# A helical minibinder against a (2Fe-2S)-binding protein

A methionine sits on a loop of this (2Fe-2S)-binding protein from Bacteroidota, in a hydrophobic patch bordered by acidic side chains. A 78-residue minibinder was modelled against that patch and altered round by round. Every structure and binding verdict here comes from computation, not experiment.

Target: MTDGLVKISILDAEGTETSLKLPLDISMNLMEVLKGEGYPVEAVCGGMALCATCRIRILEGGEQLPPRNDAEEDMLDTLPDTEPEHRLACQISDFSKIDGMRFQLDPAE

Starting binder: SAAELRERIQTWAKYIIRFMDAAARNPAENTGDTQRRIAEMKRRFREMIQRLLREMGEDYLADQLSPEAIDRILDLLR

Computed backbone of the complex, before any changes:
């Protein structure tokens, strides 16, 4: 087993930044990580891009993420104020692509 | 290094425990797929502990580490 941790940063509305170390190759998506940290996300849809509680705004370090898939694009298209830097955390499961990423939760109403 | 492997083991334990606790709190999330994912996480976690034990010269302990012991270790780390 090789050392396989990546570091991400979460910015809250007050400007406080929280850093997390995430294990590579663990069978979880970013929404499940955030729920485990106590953030107000719903995991009821099982990561199928069916709800907006896991919408995030990527501030830095999102360049290596794959493009939005069709389900993610469809869900984001239904939400108000969606911008190019918005992604659904439930669609981010390859943590090797997010080392150094900074983001904030930005759920739709 | 052994220090890096220890940190990785601790981080895996944290997220496995949190994932299991979330599934227990919400029956809609506690599906057969969720249980398969937990079993795989535990299997990989066991392998990391075995590797650490062998790096420490504790080959016998690594060989004795059963899948059932992983549940006890996760409970102790909770």

Substitutions are always in the binder, and partners on the other chain are marked as the target's.

## The methionine loop and its neighbors

Round 1 paired R37N with M48L in helix 2. R37 hydrogen-bonded to target S27 and formed a salt bridge with target E32, while M48 had no lasting partner. The calculation strongly disfavored the pair. N37 only grazed target S27, probably lacking the reach and charge for arginine's job.

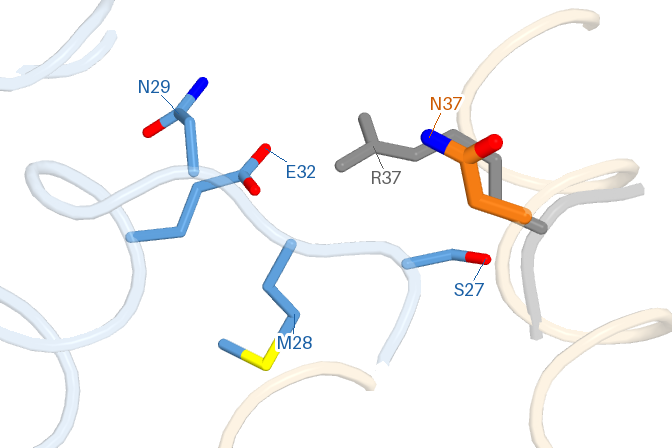
R37N near target S27, M28 and E32, with the old side chain gray, the new one orange and target residues blue. The close-ups each come from a single predicted structure, whose polar contacts are dashed; some don't hold up in repeat predictions, and the text doesn't count them.

Round 2 tried F19K and R51W. F19, in helix 1, lay against target M28 and E32; R51 was outside the interface. Predicted binding was sharply reduced, and no reliable complex emerged. A charged lysine may be a poor cover for methionine.

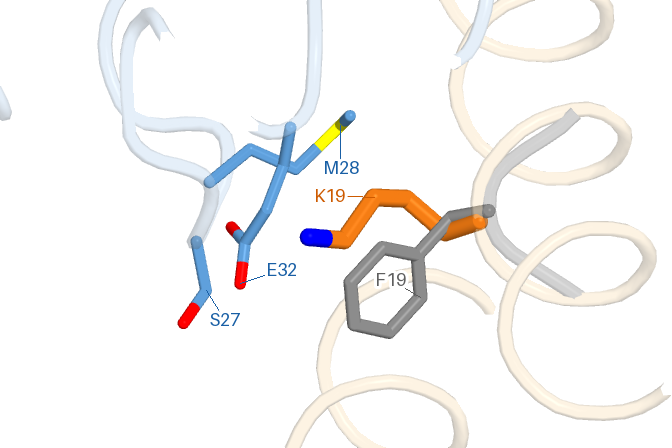
F19K, overlaid on the earlier complex, near target S27, M28 and E32.

## Helix 1 and the target's N-terminus

Round 3 combined E7M, R8Q, T11I and F19K. E7 paired with target K21 and touched target L5, R8 met target G4, T11 rested on target L5 and P23, and F19 covered target M28. This was a far poorer predicted binder, with no dependable placement. The lysine at position 19 was again a suspect.

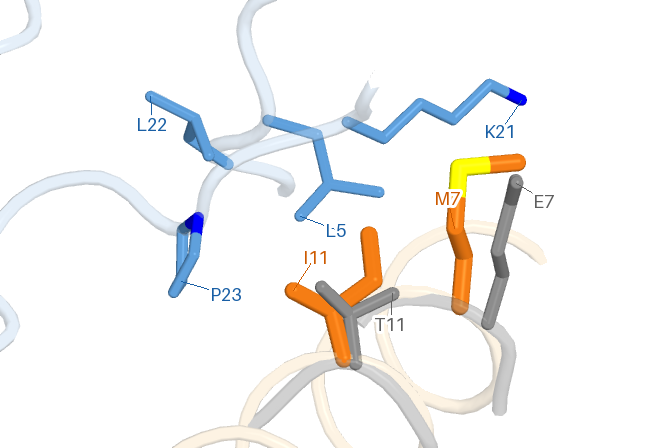
E7M and T11I, overlaid on the earlier complex, near target L5, K21 and P23.

Round 4 made R8F, beside target G4, and E29R, at the binder loop's salt bridge to target K35. The changes were computed to be very unfavorable. F8 added packing on target L5, but R29 set a positive charge near target K35, and binder T11 and Y15 lost hydrophobic contacts. Repulsion may have contributed.

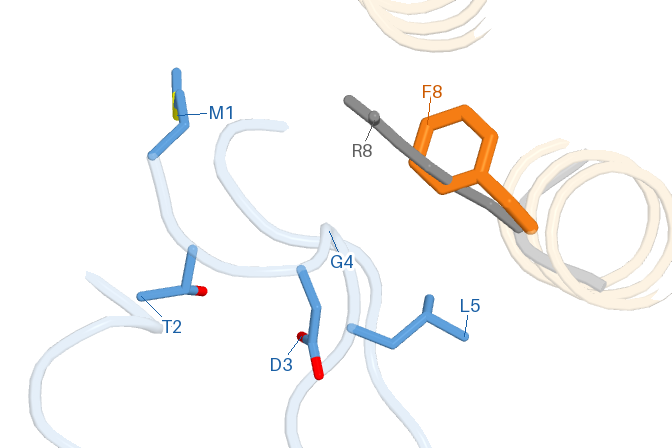
R8F near target D3, G4 and L5.

Round 5 brought E4M and E7W. E4 sat against the like-charged target D3, and E7 contacted target L5 and K21. The substitutions were expected to hurt. The binder docked differently, leaving M4 without a partner and W7 brushing target S27 and E32. Losing the salt bridge may have loosened the original arrangement.

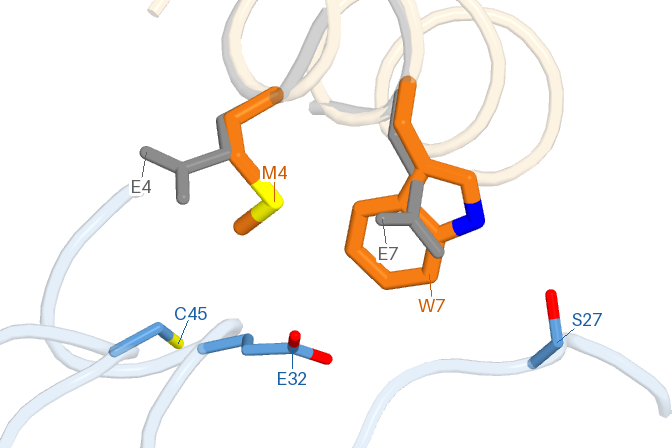
E7W and E4M, with the old binder overlaid on the new complex, near target S27, E32 and C45.

Round 6 returned to the neighbors of target G4 and K35 with R8E and E29D. Predicted binding was essentially unchanged. E8 hydrogen-bonded to the backbone of target G4 and touched target L5, while the shorter D29 lost its salt bridge. Either that bridge mattered little or the effects cancelled.

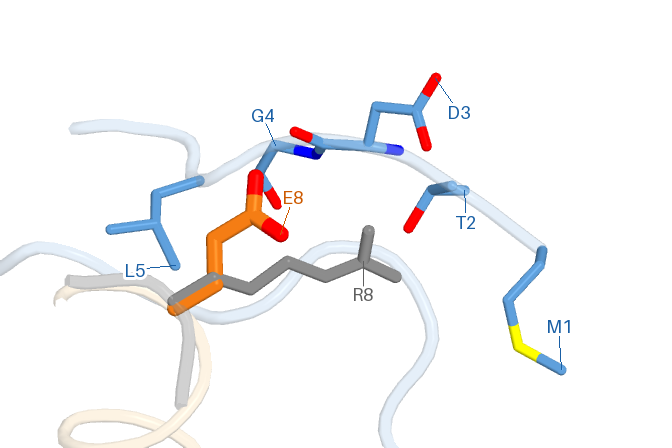
R8E near target D3, G4 and L5.

## The hydrophobic center and its charged rim

Round 7 changed the residue over target L5 and P23 with T11M, and the partner of target S27 and E32 with R37H. The calculation heavily disfavored the result and could not place it with confidence. Histidine, short and mostly neutral, probably could not stand in for arginine, though M11 might also have crowded the interface.

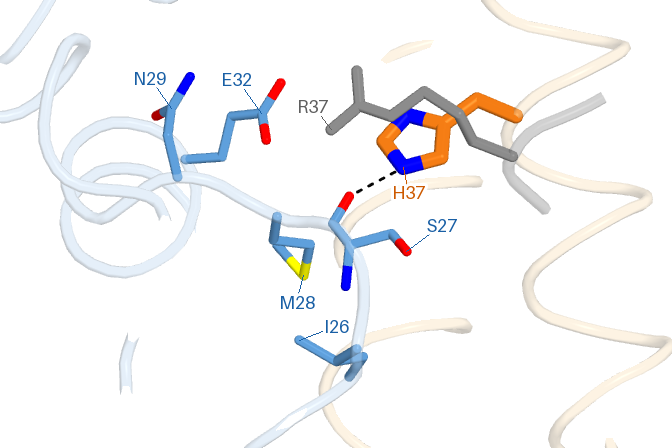
R37H near target S27, M28 and E32.

Round 8 introduced K14I, F19L, N26H and M41A. K14 paired with target E37, F19 met target M28 and E32, N26 skimmed target K35 and V44, and M41 spanned target I26, S27 and M28. Predicted binding was reduced. I14 lost the salt bridge, L19 kept only target M28, and A41 only target I26; H26 stayed marginal. Smaller side chains likely left the patch less well covered.

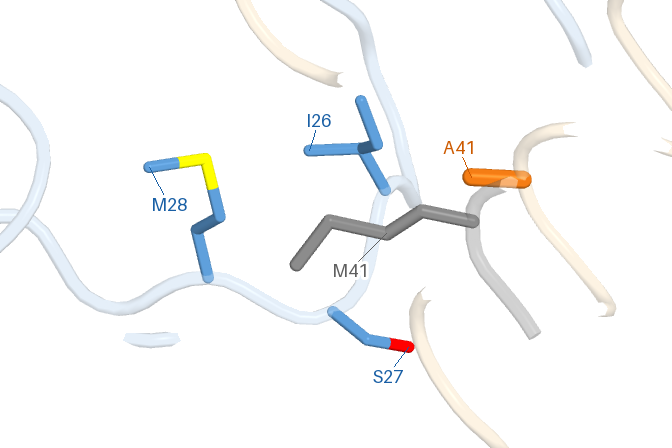
M41A near target I26, S27 and M28.

Round 9 tested E7I, Y15R, E29M and R44M. Y15 nestled among target L22, P23, M28 and V33 and hydrogen-bonded to target E37. Binder E7, E29 and R44 paired with target K21, K35 and D25, respectively. The set was computed to be highly unfavorable, yielding no trustworthy complex. Putting a charge in the hydrophobic center while stripping salt bridges was plausibly too much.

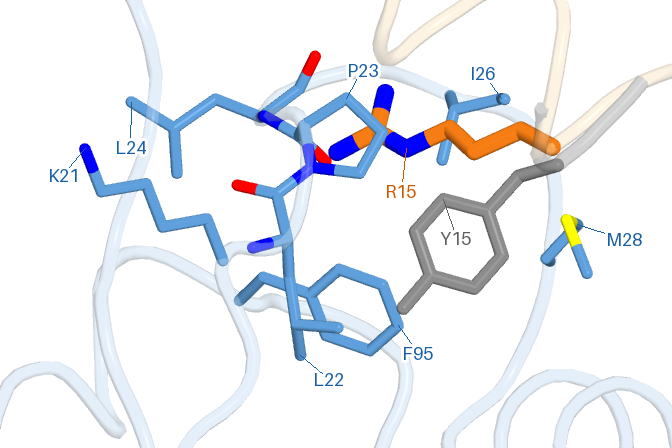
Y15R, overlaid on the earlier complex, near target L22, P23 and M28.

Round 10 made K14F, R18S, E29N and R44K. K14 and R18 shared target E37, while E29 and R44 engaged target K35 and D25. A much poorer predicted binder resulted, its position unresolved. Depriving target E37 of its positive partners is a likely cause.

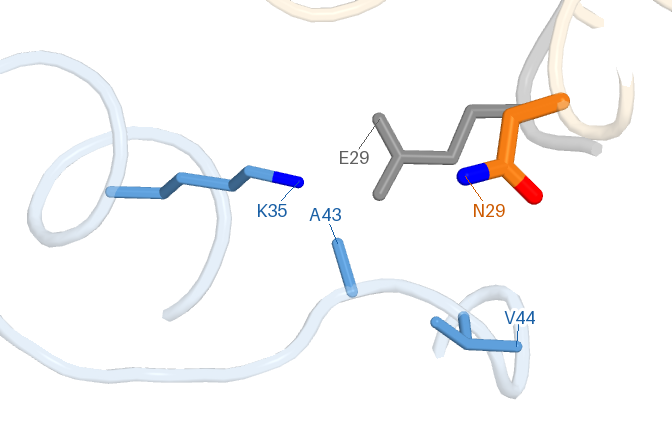
E29N, overlaid on the earlier complex, near target K35, A43 and V44.

In round 11, E29I replaced the partner of target K35, and R51D altered a noncontacting position. The calculation had no real preference. Neither new residue made a lasting contact, further suggesting that this salt bridge was dispensable.

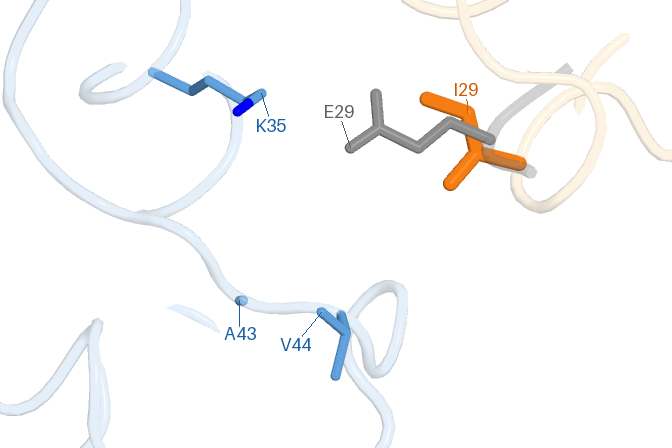
E29I near target K35, A43 and V44.

## The arginines facing the acidic edge

Round 12 applied R37G and R44Q. R37 held target S27 and E32, and R44 gripped both backbone and side chain of target D25. Predicted binding dropped steeply, with no convincing docking. Both positive charges were gone, and glycine may also have destabilized helix 2.

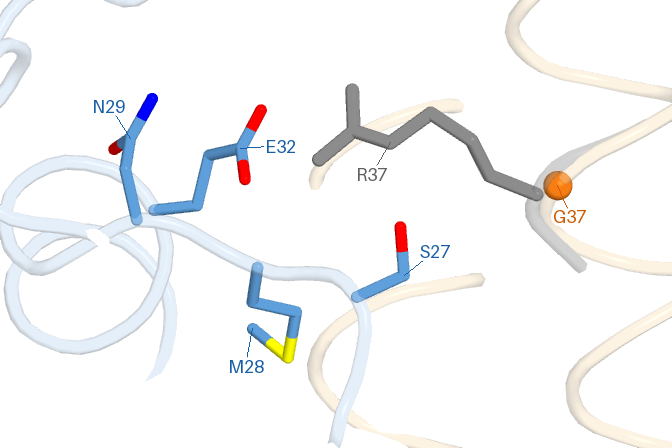
R37G, overlaid on the earlier complex, near target S27, M28 and E32.

Round 13 grouped E7N, I16V, R37S and R44I. I16 only brushed target I26, while E7, R37 and R44 paired with target K21, E32 and D25. These were expected to hurt badly, and the complex was poorly defined. Neutral replacements presumably could not compensate for the lost charge pairs.

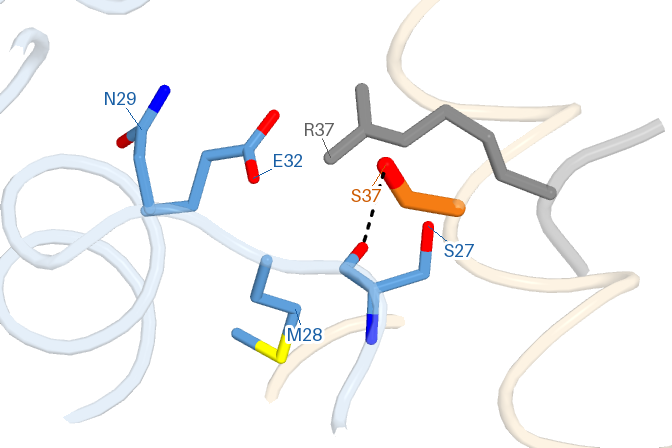
R37S near target S27, M28 and E32.

Round 14 made R18N, which contacted target G36 and E37 as arginine, and R37F, at the link to target S27 and E32. Both together were strongly disfavored by the calculation. The binder shifted: N18 hardly reached target G36, and F37 leaned on target E32 and A43. Aromatic packing apparently did not replace the salt bridges.

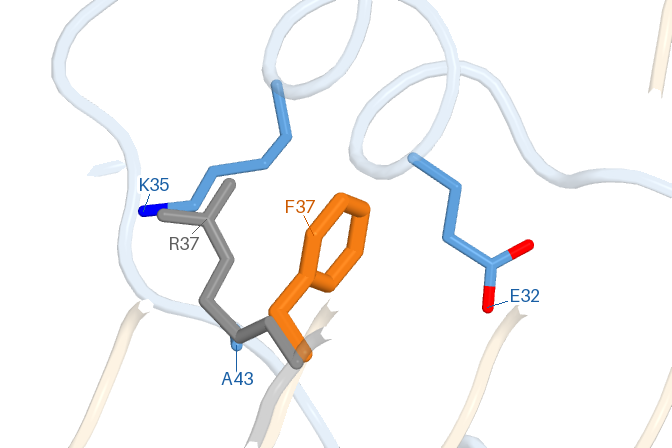
R37F, with the old binder overlaid on the new complex, near target E32, K35 and A43.

Round 15 combined E7S, F19L, R44Y and R51H. The first three originals contacted target K21, M28 and D25, respectively, and R51 had no partner. Predicted binding was greatly reduced, with no credible arrangement. The damage may have been spread across the center and rim.

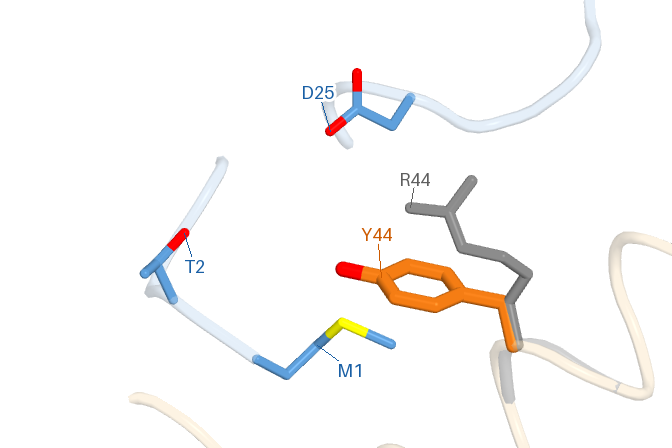
R44Y, overlaid on the earlier complex, near target M1, T2 and D25.

## Around the target's proline and N-terminal leucine

Round 16 paired T11V, over target L5 and P23, with W12Y, against target P23, D25 and I26. Predicted binding was improved, and this variant replaced the starting binder as the best design so far. Both residues kept their packing, Y12 hydrogen-bonded to the backbone of target D25, and binder E40 did so to target S27. Valine has threonine's shape without its hydroxyl, which probably suits these nonpolar neighbors, although neither substitution was tested alone.

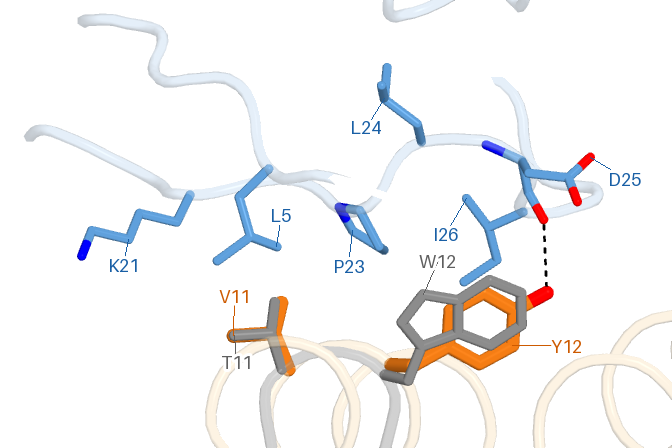
W12Y and T11V near target L5, P23, D25 and I26.

Round 17 added R8I, R18L, R37Y and M41L to that design. R8 now touched target D3 and L5, R18 held target G36 and E37, R37 held target S27 and E32, and M41 spanned target I26 to M28. The combination was computed to be very unfavorable. I8 kept its contacts and Y37 still hydrogen-bonded to target S27, but L41 reached only target I26. The salt bridges from positions 18 and 37 vanished, probably the larger cost.

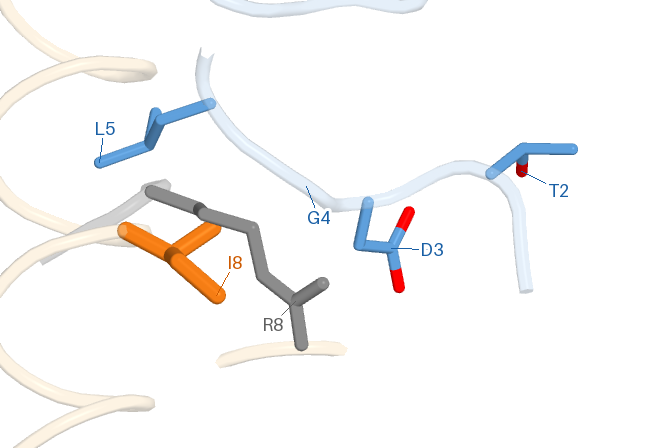
R8I near target D3, G4 and L5.

Round 18 tried R8L, I16L, A22D and L52R. Of the originals, only R8 had steady partners, target D3 and L5. The calculation favored the set, which became the best design so far. L8 packed on target T2, G4 and L5, and L16 grazed target I26. D22 formed a salt bridge with target K35, while R52 engaged the backbone and side chain of target D3. Adding complementary charges while keeping the established ones may explain the gain.

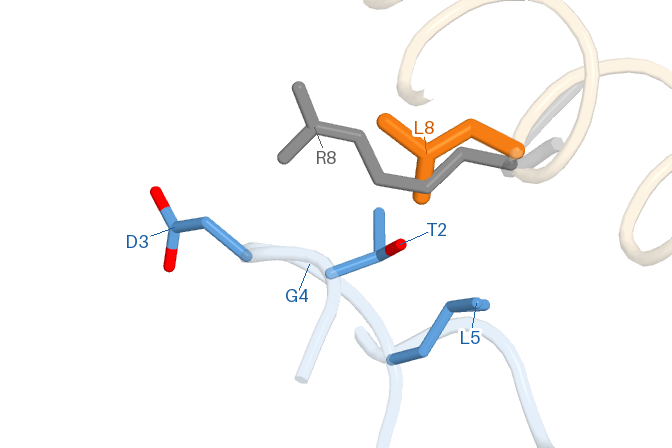
R8L near target T2, G4 and L5.

Round 19 built on this with E4D and Y12W. E4 now rested on target T2, and Y12 contacted target P23, D25 and I26. The result was a better predicted binder and was kept. D4 hydrogen-bonded to target T2. W12 retained the packing without tyrosine's hydrogen bond, suggesting that bond was optional, while binder R44 traded its salt bridge with target D25 for a backbone hydrogen bond. The contacts do not reveal which substitution helped.

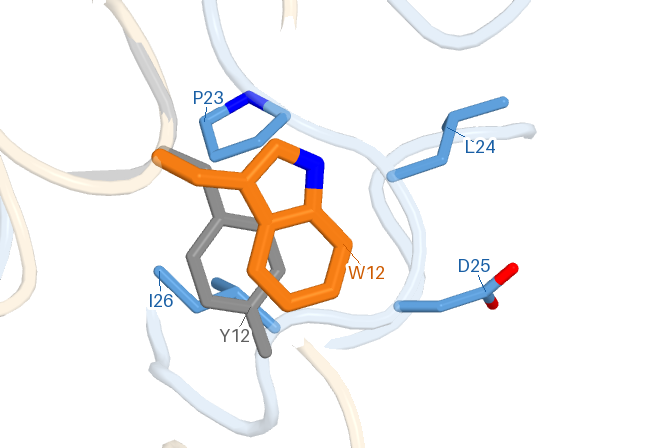
Y12W near target P23, D25 and I26.

## What this target wants

The round 19 design was the best overall, carrying E4D, R8L, T11V, I16L, A22D and L52R. Its interface was confidently modelled, and its predicted binding was far better than the starting binder's.

Final binder: SAADLRELIQVWAKYLIRFMDDAARNPAENTGDTQRRIAEMKRRFREMIQRRLREMGEDYLADQLSPEAIDRILDLLR

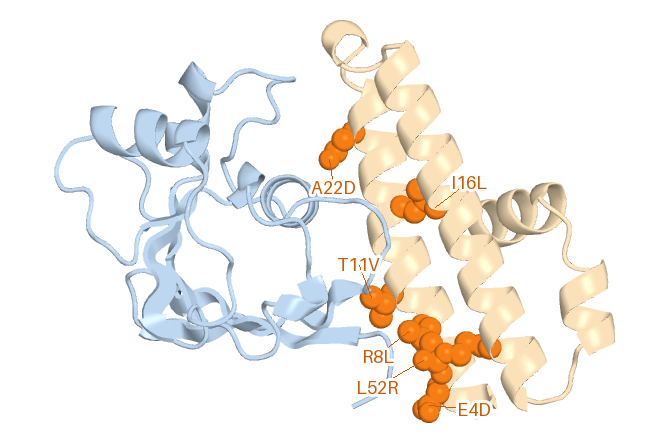
The final complex, with the target pale blue, the binder pale orange and side chains that differ from the start as orange spheres.

Substitutions always came in groups, so preferences at single positions are inferences. The predictions favor a nonpolar center: binder L8 and V11 over target L5, an aromatic at position 12 against target P23 and I26, and Y15, F19 and M41 around target M28.

Around that center, they favor long, positive side chains: binder K14 and R18 for target E37, R37 for target S27 and E32, R44 for target D25, and R52 for target D3. Binder E7 complements target K21, and D4 offers target T2 a hydrogen bond. Position 29 tolerated aspartate or isoleucine, though arginine there looked risky.

The calculations argue against charges at binder positions 15 and 19, against shrinking F19 or M41, and against trading the interface arginines at 18, 37 and 44 for neutral residues. Every variant that replaced R37 was a far poorer predicted binder.